The target is a DOMON domain-containing protein from Mycenaceae.

Target sequence: MWSVGLFLANALCSSLAAPPNVPANITLQRRTTINGGTSFDQGTIDGMTWQASGVLETGCTLSTISSCYHMFLTDDPTQQLDTNHLDSPRQRDEFHFPQLTAGESFSYTWKQYLYSSTGTGSTWFHIMQAFGVSENSPLVTLDAVSGTLRIKDYVRGSGGSSCGAASCPKTDLANYHGKTTTHHISGAFGPSGSLSYTVKDDSGNTIISYTVNGNMGAAGGYIKFGLYRLTFDGMTTANAVVGDWSG

Starting minibinder sequence: MAEVFFFLFKGKIYFFFVENGKILPDPKSVPYGDNAREKVKEELKKMLPKASKFELQYFLSLFDMFIEALEKA

Here is the predicted structure of the unmutated complex.
């Protein structure tokens, strides 16, 4: 309901009557459901593959993401589960770019607004995955864990615990929440691959930057983004808007 | 299914449902303030007595998203 709040903040005009009158400058936007959050499913839209166990829908009220999609995950750790992984219960609302072969270059961008009500725990919560096909596993992720947004590198560190000799990039989650961020990722999969990944806040400041020259999996892979988290007792709901992707 | 919309006017948050392109009758309002979320939750329960837990959370998420946008303006 962004246009309603903006109207009242900018012009508390005495001629506007509420509640019976919707202000004249409000455009009612219909959201279209992609996944209703009652089952795990997948499909394609706008050149992307989606996989979702939570609510995934077109449309949003943000002016900073024009072609936008809303992702919602319940706080109930027994609901909205990815049914392919019930031995390790998790919730998923993700898009991914087309699969690439080893050595094939990519350069992608997308936007995300992660709403501030989205909390974290001590277990993984993937915002981005550079996923290796032959490994059937992430190679590099961006995770929201314990109030931080951080890189995990599964090739250079056991369980993503380190980025080789260097500390993995991280920032306070407060630097990421509640604003439209811009993600840019480029590189190539393969044993002699590369990755360059930046996240910028709504002022253009880089809050995450990670570069790899070398191993990016044995074969090809693909880049995924969205909300994908292990469940735990006491988790919060999660809400994000994503979109405006290119590459 | 029905969609909910929120707006702030003269210290009150108004909200209404739209279904099949039509604004449903009996829009509601609550005072803007620390108790607004709980009051919205109670009104949603009355309006949607058969809503599941996650459906109520979804509508409350739309409220939280509205409040976040409002308070950043």

All structures and binding effects described here are computed predictions, not experimental measurements.

## Variant 1: S61P

S61P, in helix 2 of the binder, is predicted to be severely damaging. The serine rests against target F72 and hydrogen-bonds to target N239, whereas the proline variant cannot be placed reliably on the target. Proline lacks a backbone NH and may distort this helix. The starting design remains the running best.

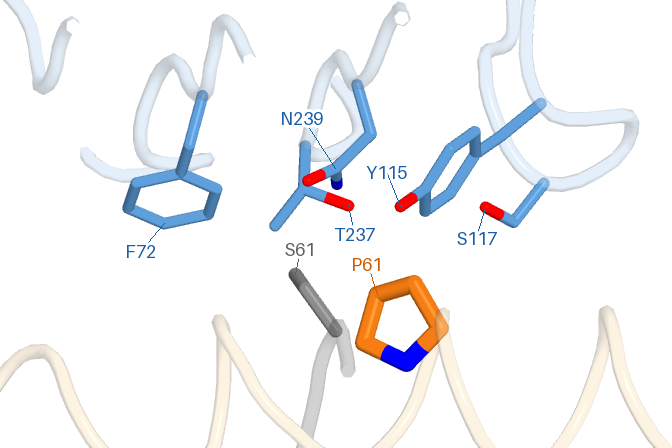
Binder S61P near target F72 and N239, with the old side chain gray, the new one orange and target residues blue. In every panel, a dashed line is a polar contact in that particular model; the discussion ignores those that don't recur across predictions.

## Variant 2: S61E and L62V

Predicted affinity falls sharply with S61E and L62V, both in helix 2. Binder S61 originally meets target F72 and N239, while binder L62 only grazes target R31 and H70. The variant has no dependable binding geometry. A long, charged glutamate may fit poorly in the serine's space, but its effect cannot be separated from the valine's. Neither is kept.

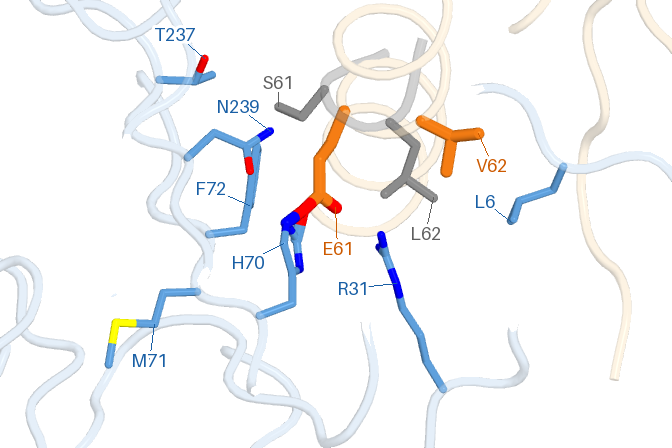
Binder S61E and L62V with target R31, H70, F72 and N239.

## Variant 3: F5Y

F5Y, in strand 1, is expected to enhance affinity. Both rings lie against target L28, so tyrosine preserves the nonpolar contact while adding a hydroxyl. The binder shifts, and its Y14 loses contact with target P19. No new hydrogen bond appears, and the contacts do not explain the gain. F5Y enters the running best.

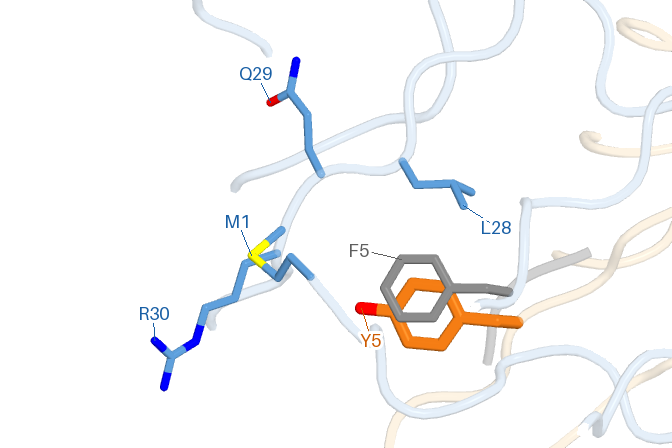
Binder F5Y beside target L28, Q29 and R30.

## Variant 4: E3I

The calculation strongly disfavors E3I in strand 1. Glutamate hydrogen-bonds to the backbone of target R31; isoleucine merely leans against that residue, and the binder moves. A hydrocarbon side chain cannot satisfy a polar backbone group, which may account for the loss. Binder E3 stays.

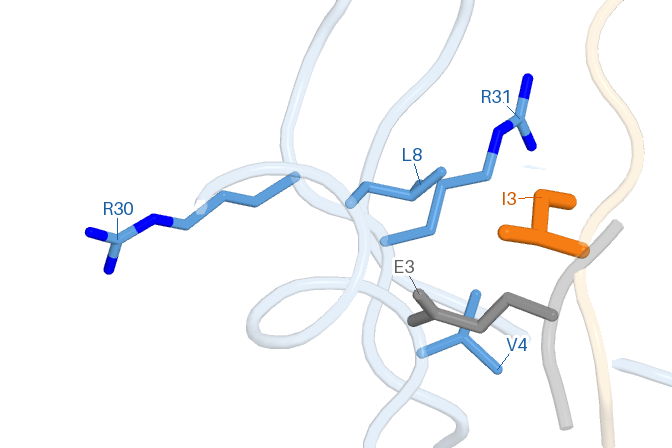
Binder E3I with target R30 and R31.

## Variant 5: F7Y and F54L

Together, F7Y in strand 1 and F54L in helix 2 are predicted to be advantageous. Binder F7 contacts target F7 and P19, whereas the tyrosine meets target P19 and V22 and hydrogen-bonds to the backbone of target P20. At binder position 54, leucine exchanges target G37 and T38 for T74 and Q80.

As the binder repositions, its F9 reaches target N21, and its F16 and I23 reach target P19. Tyrosine plausibly suits this proline-rich loop by offering both a flat face and a hydrogen-bond donor, though neither replacement can be credited alone. Both are carried forward.

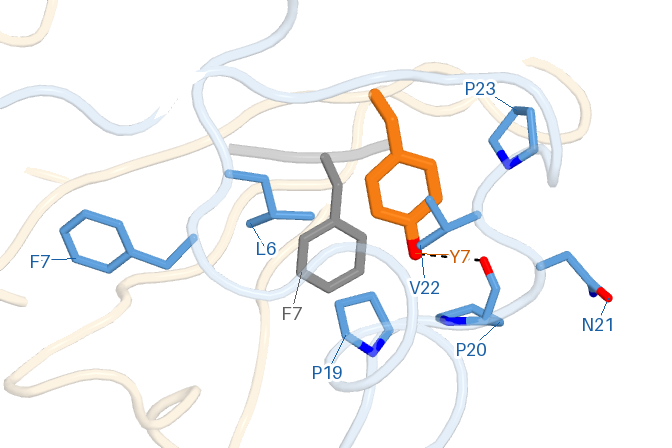
Binder F7Y alongside target P19, P20, N21 and V22.

## Variant 6: P27K and S61D

Combining P27K in a loop with S61D in helix 2 is expected to reduce affinity greatly. In the running best, binder P27 sits against target P19, and binder S61 engages target F72 and N239. No trustworthy complex emerges for the variant. Acidic residues may be unwelcome at position 61, but losing the loop's rigid proline could also matter. Both replacements are dropped.

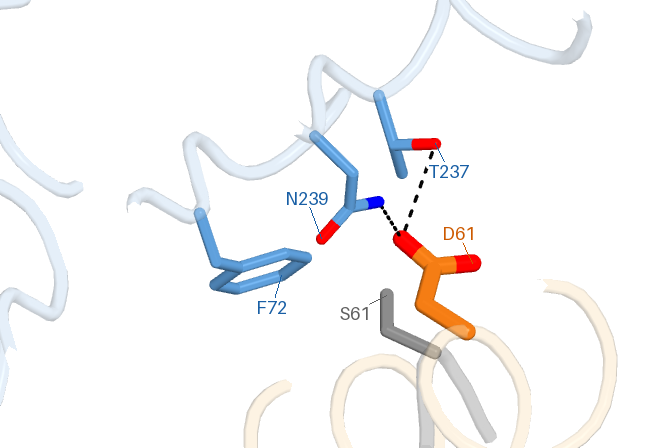
Binder S61D near target F72, T237 and N239.

## Variant 7: F9M and Y58F

F9M in strand 1, paired with Y58F in helix 2, is predicted to be harmful. Methionine keeps the contact with target N21 and adds target P23. Binder F58 still lies against target V55, H70 and F72, but loses the tyrosine's contact and hydrogen bond with target E57.

The binder also shifts, so that its Y7 gains target I26 but gives up the bond to target P20. The lost hydrogen bonds may outweigh the added nonpolar contacts, although neither replacement is isolated. The running best is unchanged.

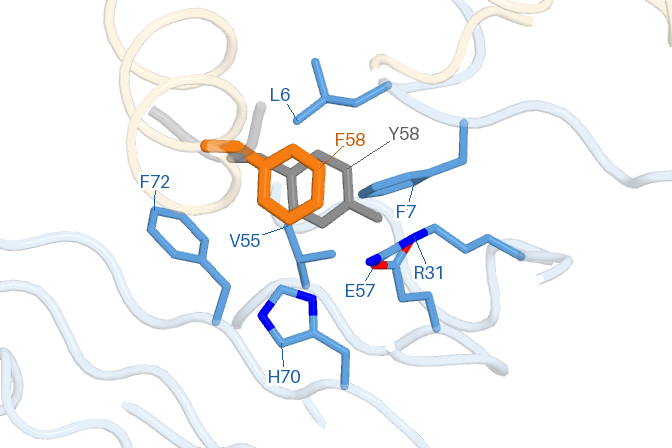
Binder Y58F among target V55, E57, H70 and F72.

## Variant 8: L54H and M65I

With L54H and M65I in helix 2, predicted affinity falls steeply. Leucine fits against target T74 and Q80, while histidine only skims that area. Isoleucine retains methionine's target partners, H70, Y115 and N239. Looser packing at position 54 or a poorer fit of the branched isoleucine within the helix could be responsible. Neither is adopted.

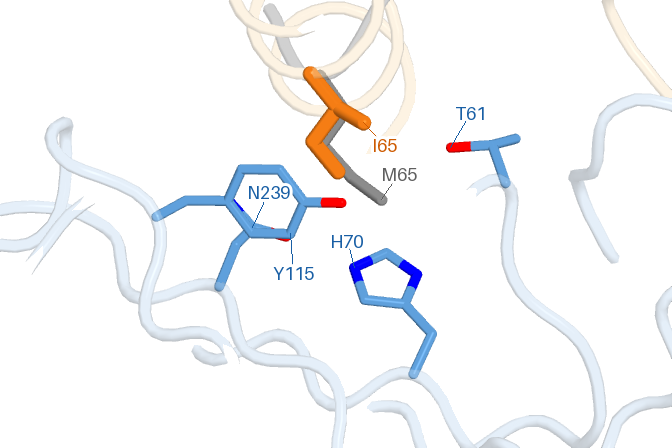
Binder M65I with target H70, Y115 and N239.

## Variant 9: F16L and Q57N

F16L in strand 2 and Q57N in helix 2 are predicted to be tolerated together. Leucine largely loses the ring's contact with target P19, while binder Y14 picks up target N21. Asparagine, like glutamine, touches target F72 and hydrogen-bonds to target T74 and D75, and it adds a bond to the D75 backbone. The shorter amide seems able to do the same job. With no clear gain, the pair is not kept.

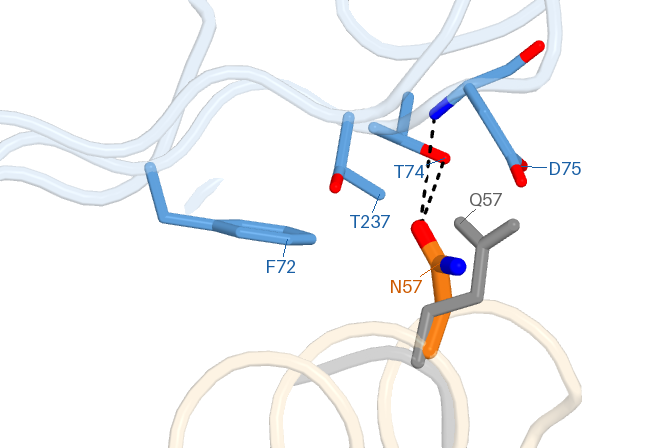
Binder Q57N beside target F72, T74 and D75.

## Variant 10: E68D

E68D, in helix 2, is disfavored by the calculation. Aspartate keeps the hydrogen bond to target Y113 and the contact with target Y115, but loses glutamate's packing against Y113 and its bonds to the side chain and backbone of target S116. In the accompanying shift, binder M65 leaves target N239, and new contacts include a bond from binder K72 to target Y113. Since the charge is unchanged, reach probably matters. Binder E68 is retained.

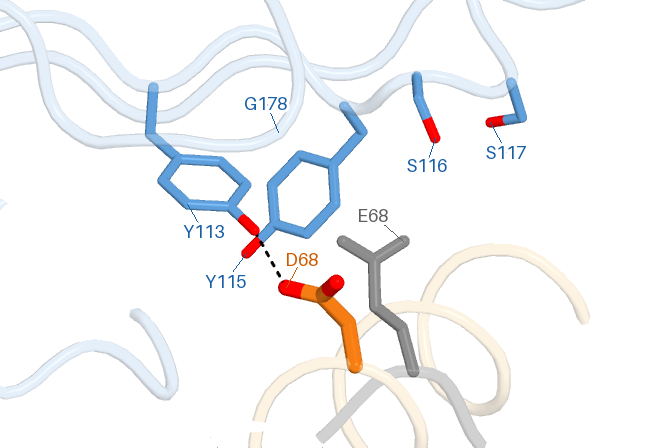
Binder E68D with target Y113, Y115 and S116.

## Variant 11: L62M

Predicted affinity is essentially unchanged by L62M in helix 2. Although the binder shifts, leucine and methionine both rest against target R31, suggesting that either hydrophobic side chain serves. The running best keeps leucine.

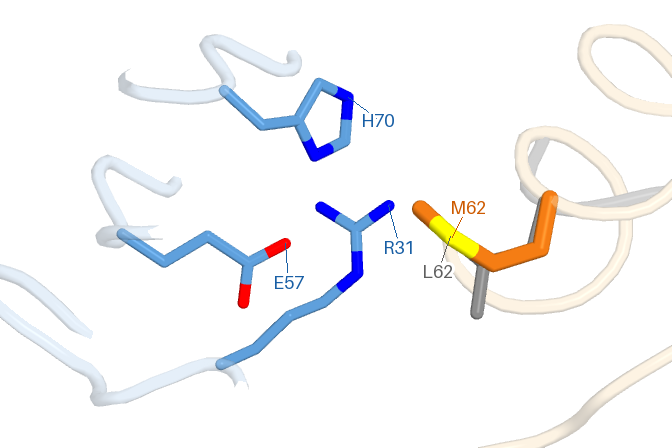
Binder L62M near target R31, E57 and H70.

## Variant 12: E68Y

The helix 2 replacement E68Y is expected to reduce affinity. The ring lies against target L62 and Y113, but glutamate's hydrogen bonds to target Y113 and S116 disappear. The binder moves, bringing its Y5 to target R30 and R31 while separating its S61 from target F72 and N239. As with aspartate, losing the bonds to target S116 is a plausible cause. E68Y is discarded.

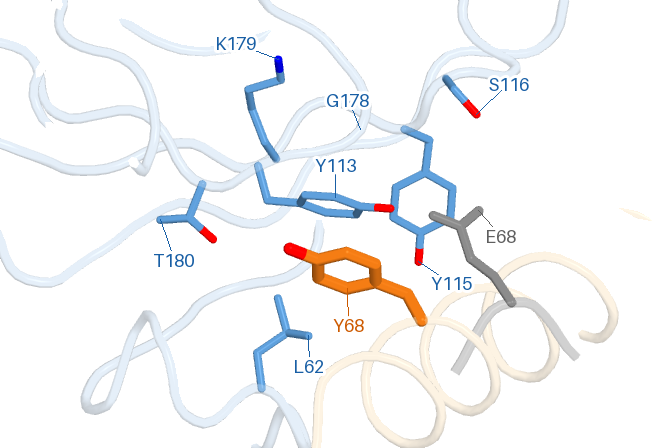
Binder E68Y among target L62, Y113, Y115 and S116.

## Variant 13: A69E

Predicted affinity rises with A69E in helix 2. Alanine makes no consistent contact, whereas glutamate hydrogen-bonds to target T61 and Y115 and lies along target L62 and Y115. Binder Q57 also gains packing against target T74 and T237. The longer side chain appears to reach polar groups that alanine leaves unused. A69E joins the running best.

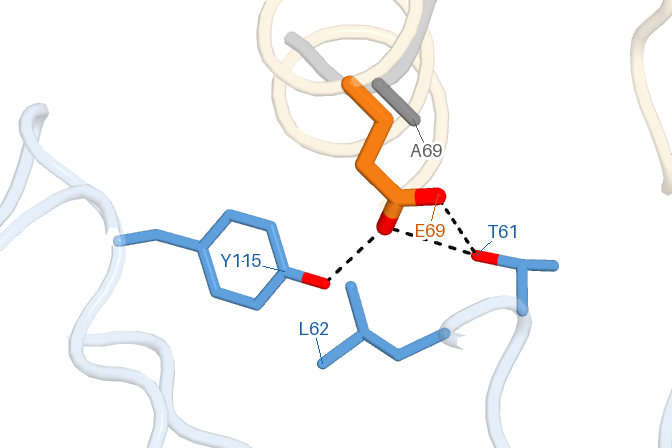
Binder A69E with target T61, L62 and Y115.

## Variant 14: P27Q

The loop replacement P27Q is predicted to be harmless, with no clear benefit. Proline nestles against target P19 and P20; glutamine instead hydrogen-bonds to the P20 backbone. One kind of interaction may roughly offset the other. Binder P27 stays.

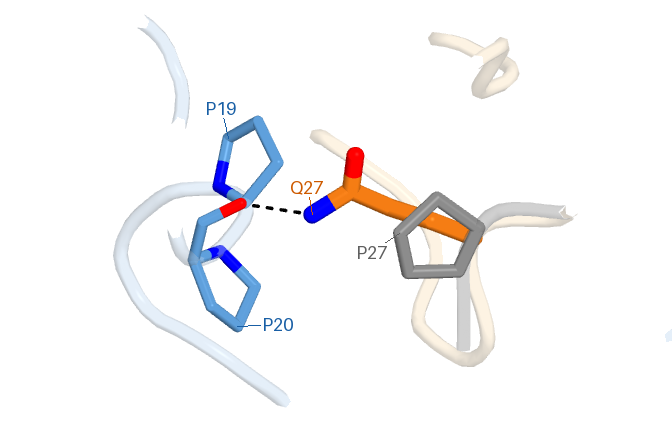
Binder P27Q beside target P19 and P20.

## Variant 15: V4P and S61G

The calculation is about neutral on V4P in strand 1 combined with S61G in helix 2. Neither residue at binder position 4 makes a lasting target contact. Glycine loses serine's contact with target F72 and its bond to target N239, which it now only brushes. The binder shifts, and its Q57 loses packing against target T74 and T237.

Unless V4P compensates, the serine's hydrogen bond seems dispensable. The earlier losses involving position 61 may instead reflect bulk, charge or backbone strain. The pair is not carried forward.

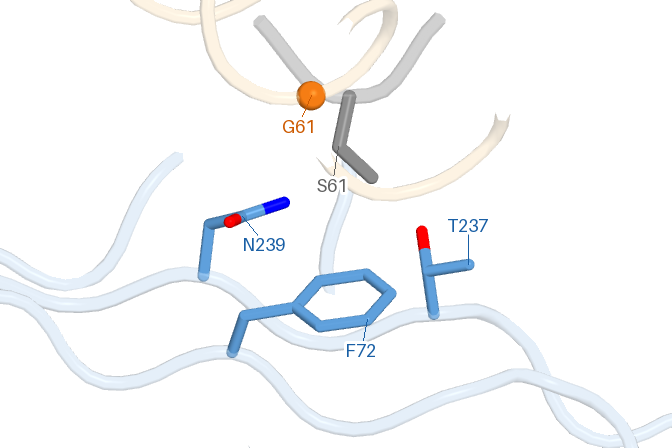
Binder S61G near target F72, T237 and N239.

## Variant 16: F9S

F9S in strand 1 leaves predicted affinity about level. Phenylalanine touches target N21, while serine has no persistent partner, so this ring probably contributes little. The running best stays as it is.

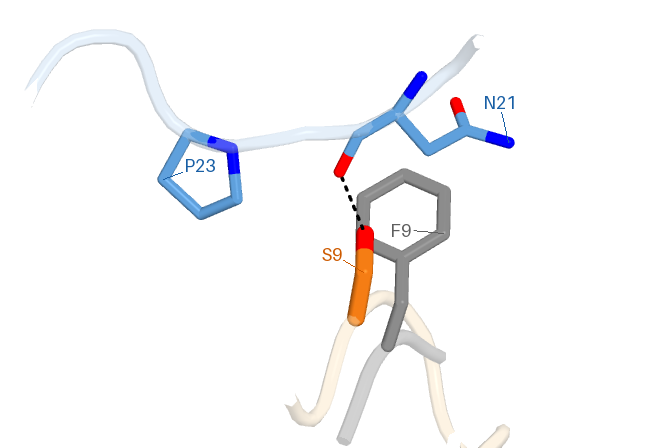
Binder F9S with target N21 and P23.

## Variant 17: K72N

K72N, near the end of helix 2, is predicted to be tolerated. Asparagine preserves the hydrogen bond to the backbone of target G178 and adds one to target Y113. Lysine's packing against G178 is lost, and binder F16 and I23 lose target P19. These changes may cancel, and the positive charge appears unnecessary. K72N is not adopted.

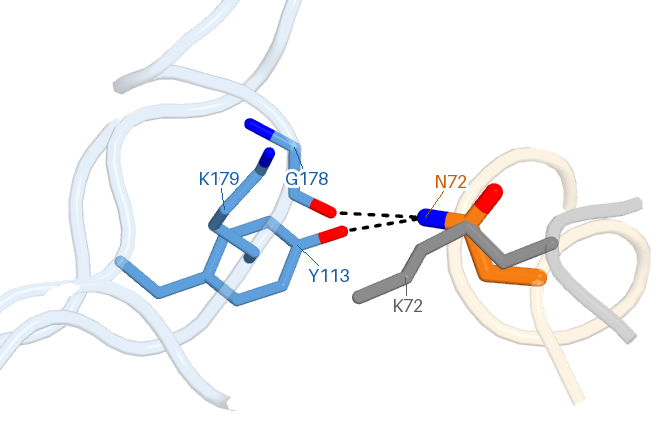
Binder K72N near target Y113, G178 and K179.

## The resulting design

The overall best is variant 13, which carries F5Y, F7Y, F54L and A69E. The calculation strongly favors it over the starting design and models its interface with confidence.

Final sequence: MAEVYFYLFKGKIYFFFVENGKILPDPKSVPYGDNAREKVKEELKKMLPKASKLELQYFLSLFDMFIEELEKA

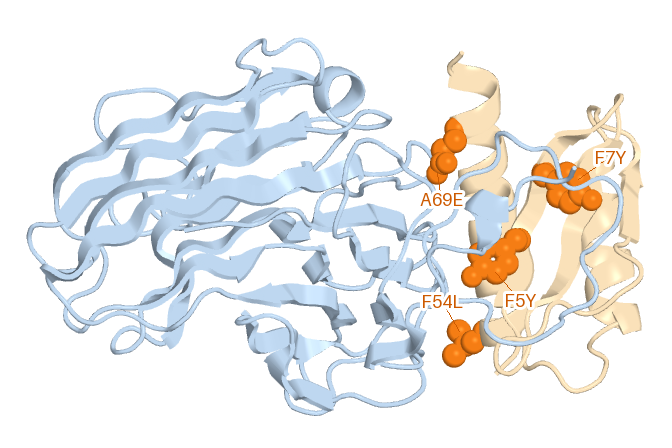
The whole final complex, with the target pale blue, the binder pale orange and side chains that differ from the start as orange spheres.

## What the target wants from a binder

The predictions favor a helix 2 that covers target H70, F72 and Y115 and hydrogen-bonds to the polar groups around them. The clearest preferences are for glutamate at binder position 68, long enough to reach target S116, and at position 69, reaching target T61 and Y115. Evidence from paired replacements is less direct, but is consistent with leucine at binder position 54, an amide at 57 for target T74 and D75, tyrosine at 58 for target E57, and methionine at 65.

On strand 1, the predictions favor glutamate over isoleucine at position 3, near target R30 and R31, and tyrosine at 5, against target L28. Tyrosine at 7, which bonds to the backbone of target P20, is favored together with F54L. Binder positions 9, 16, 27, 62 and 72 each accept at least one alternative with little predicted change.

The calculations argue for keeping binder position 61 small, avoiding proline and probably acidic residues there. They also disfavor aspartate or tyrosine at 68, and the combinations F9M with Y58F and L54H with M65I.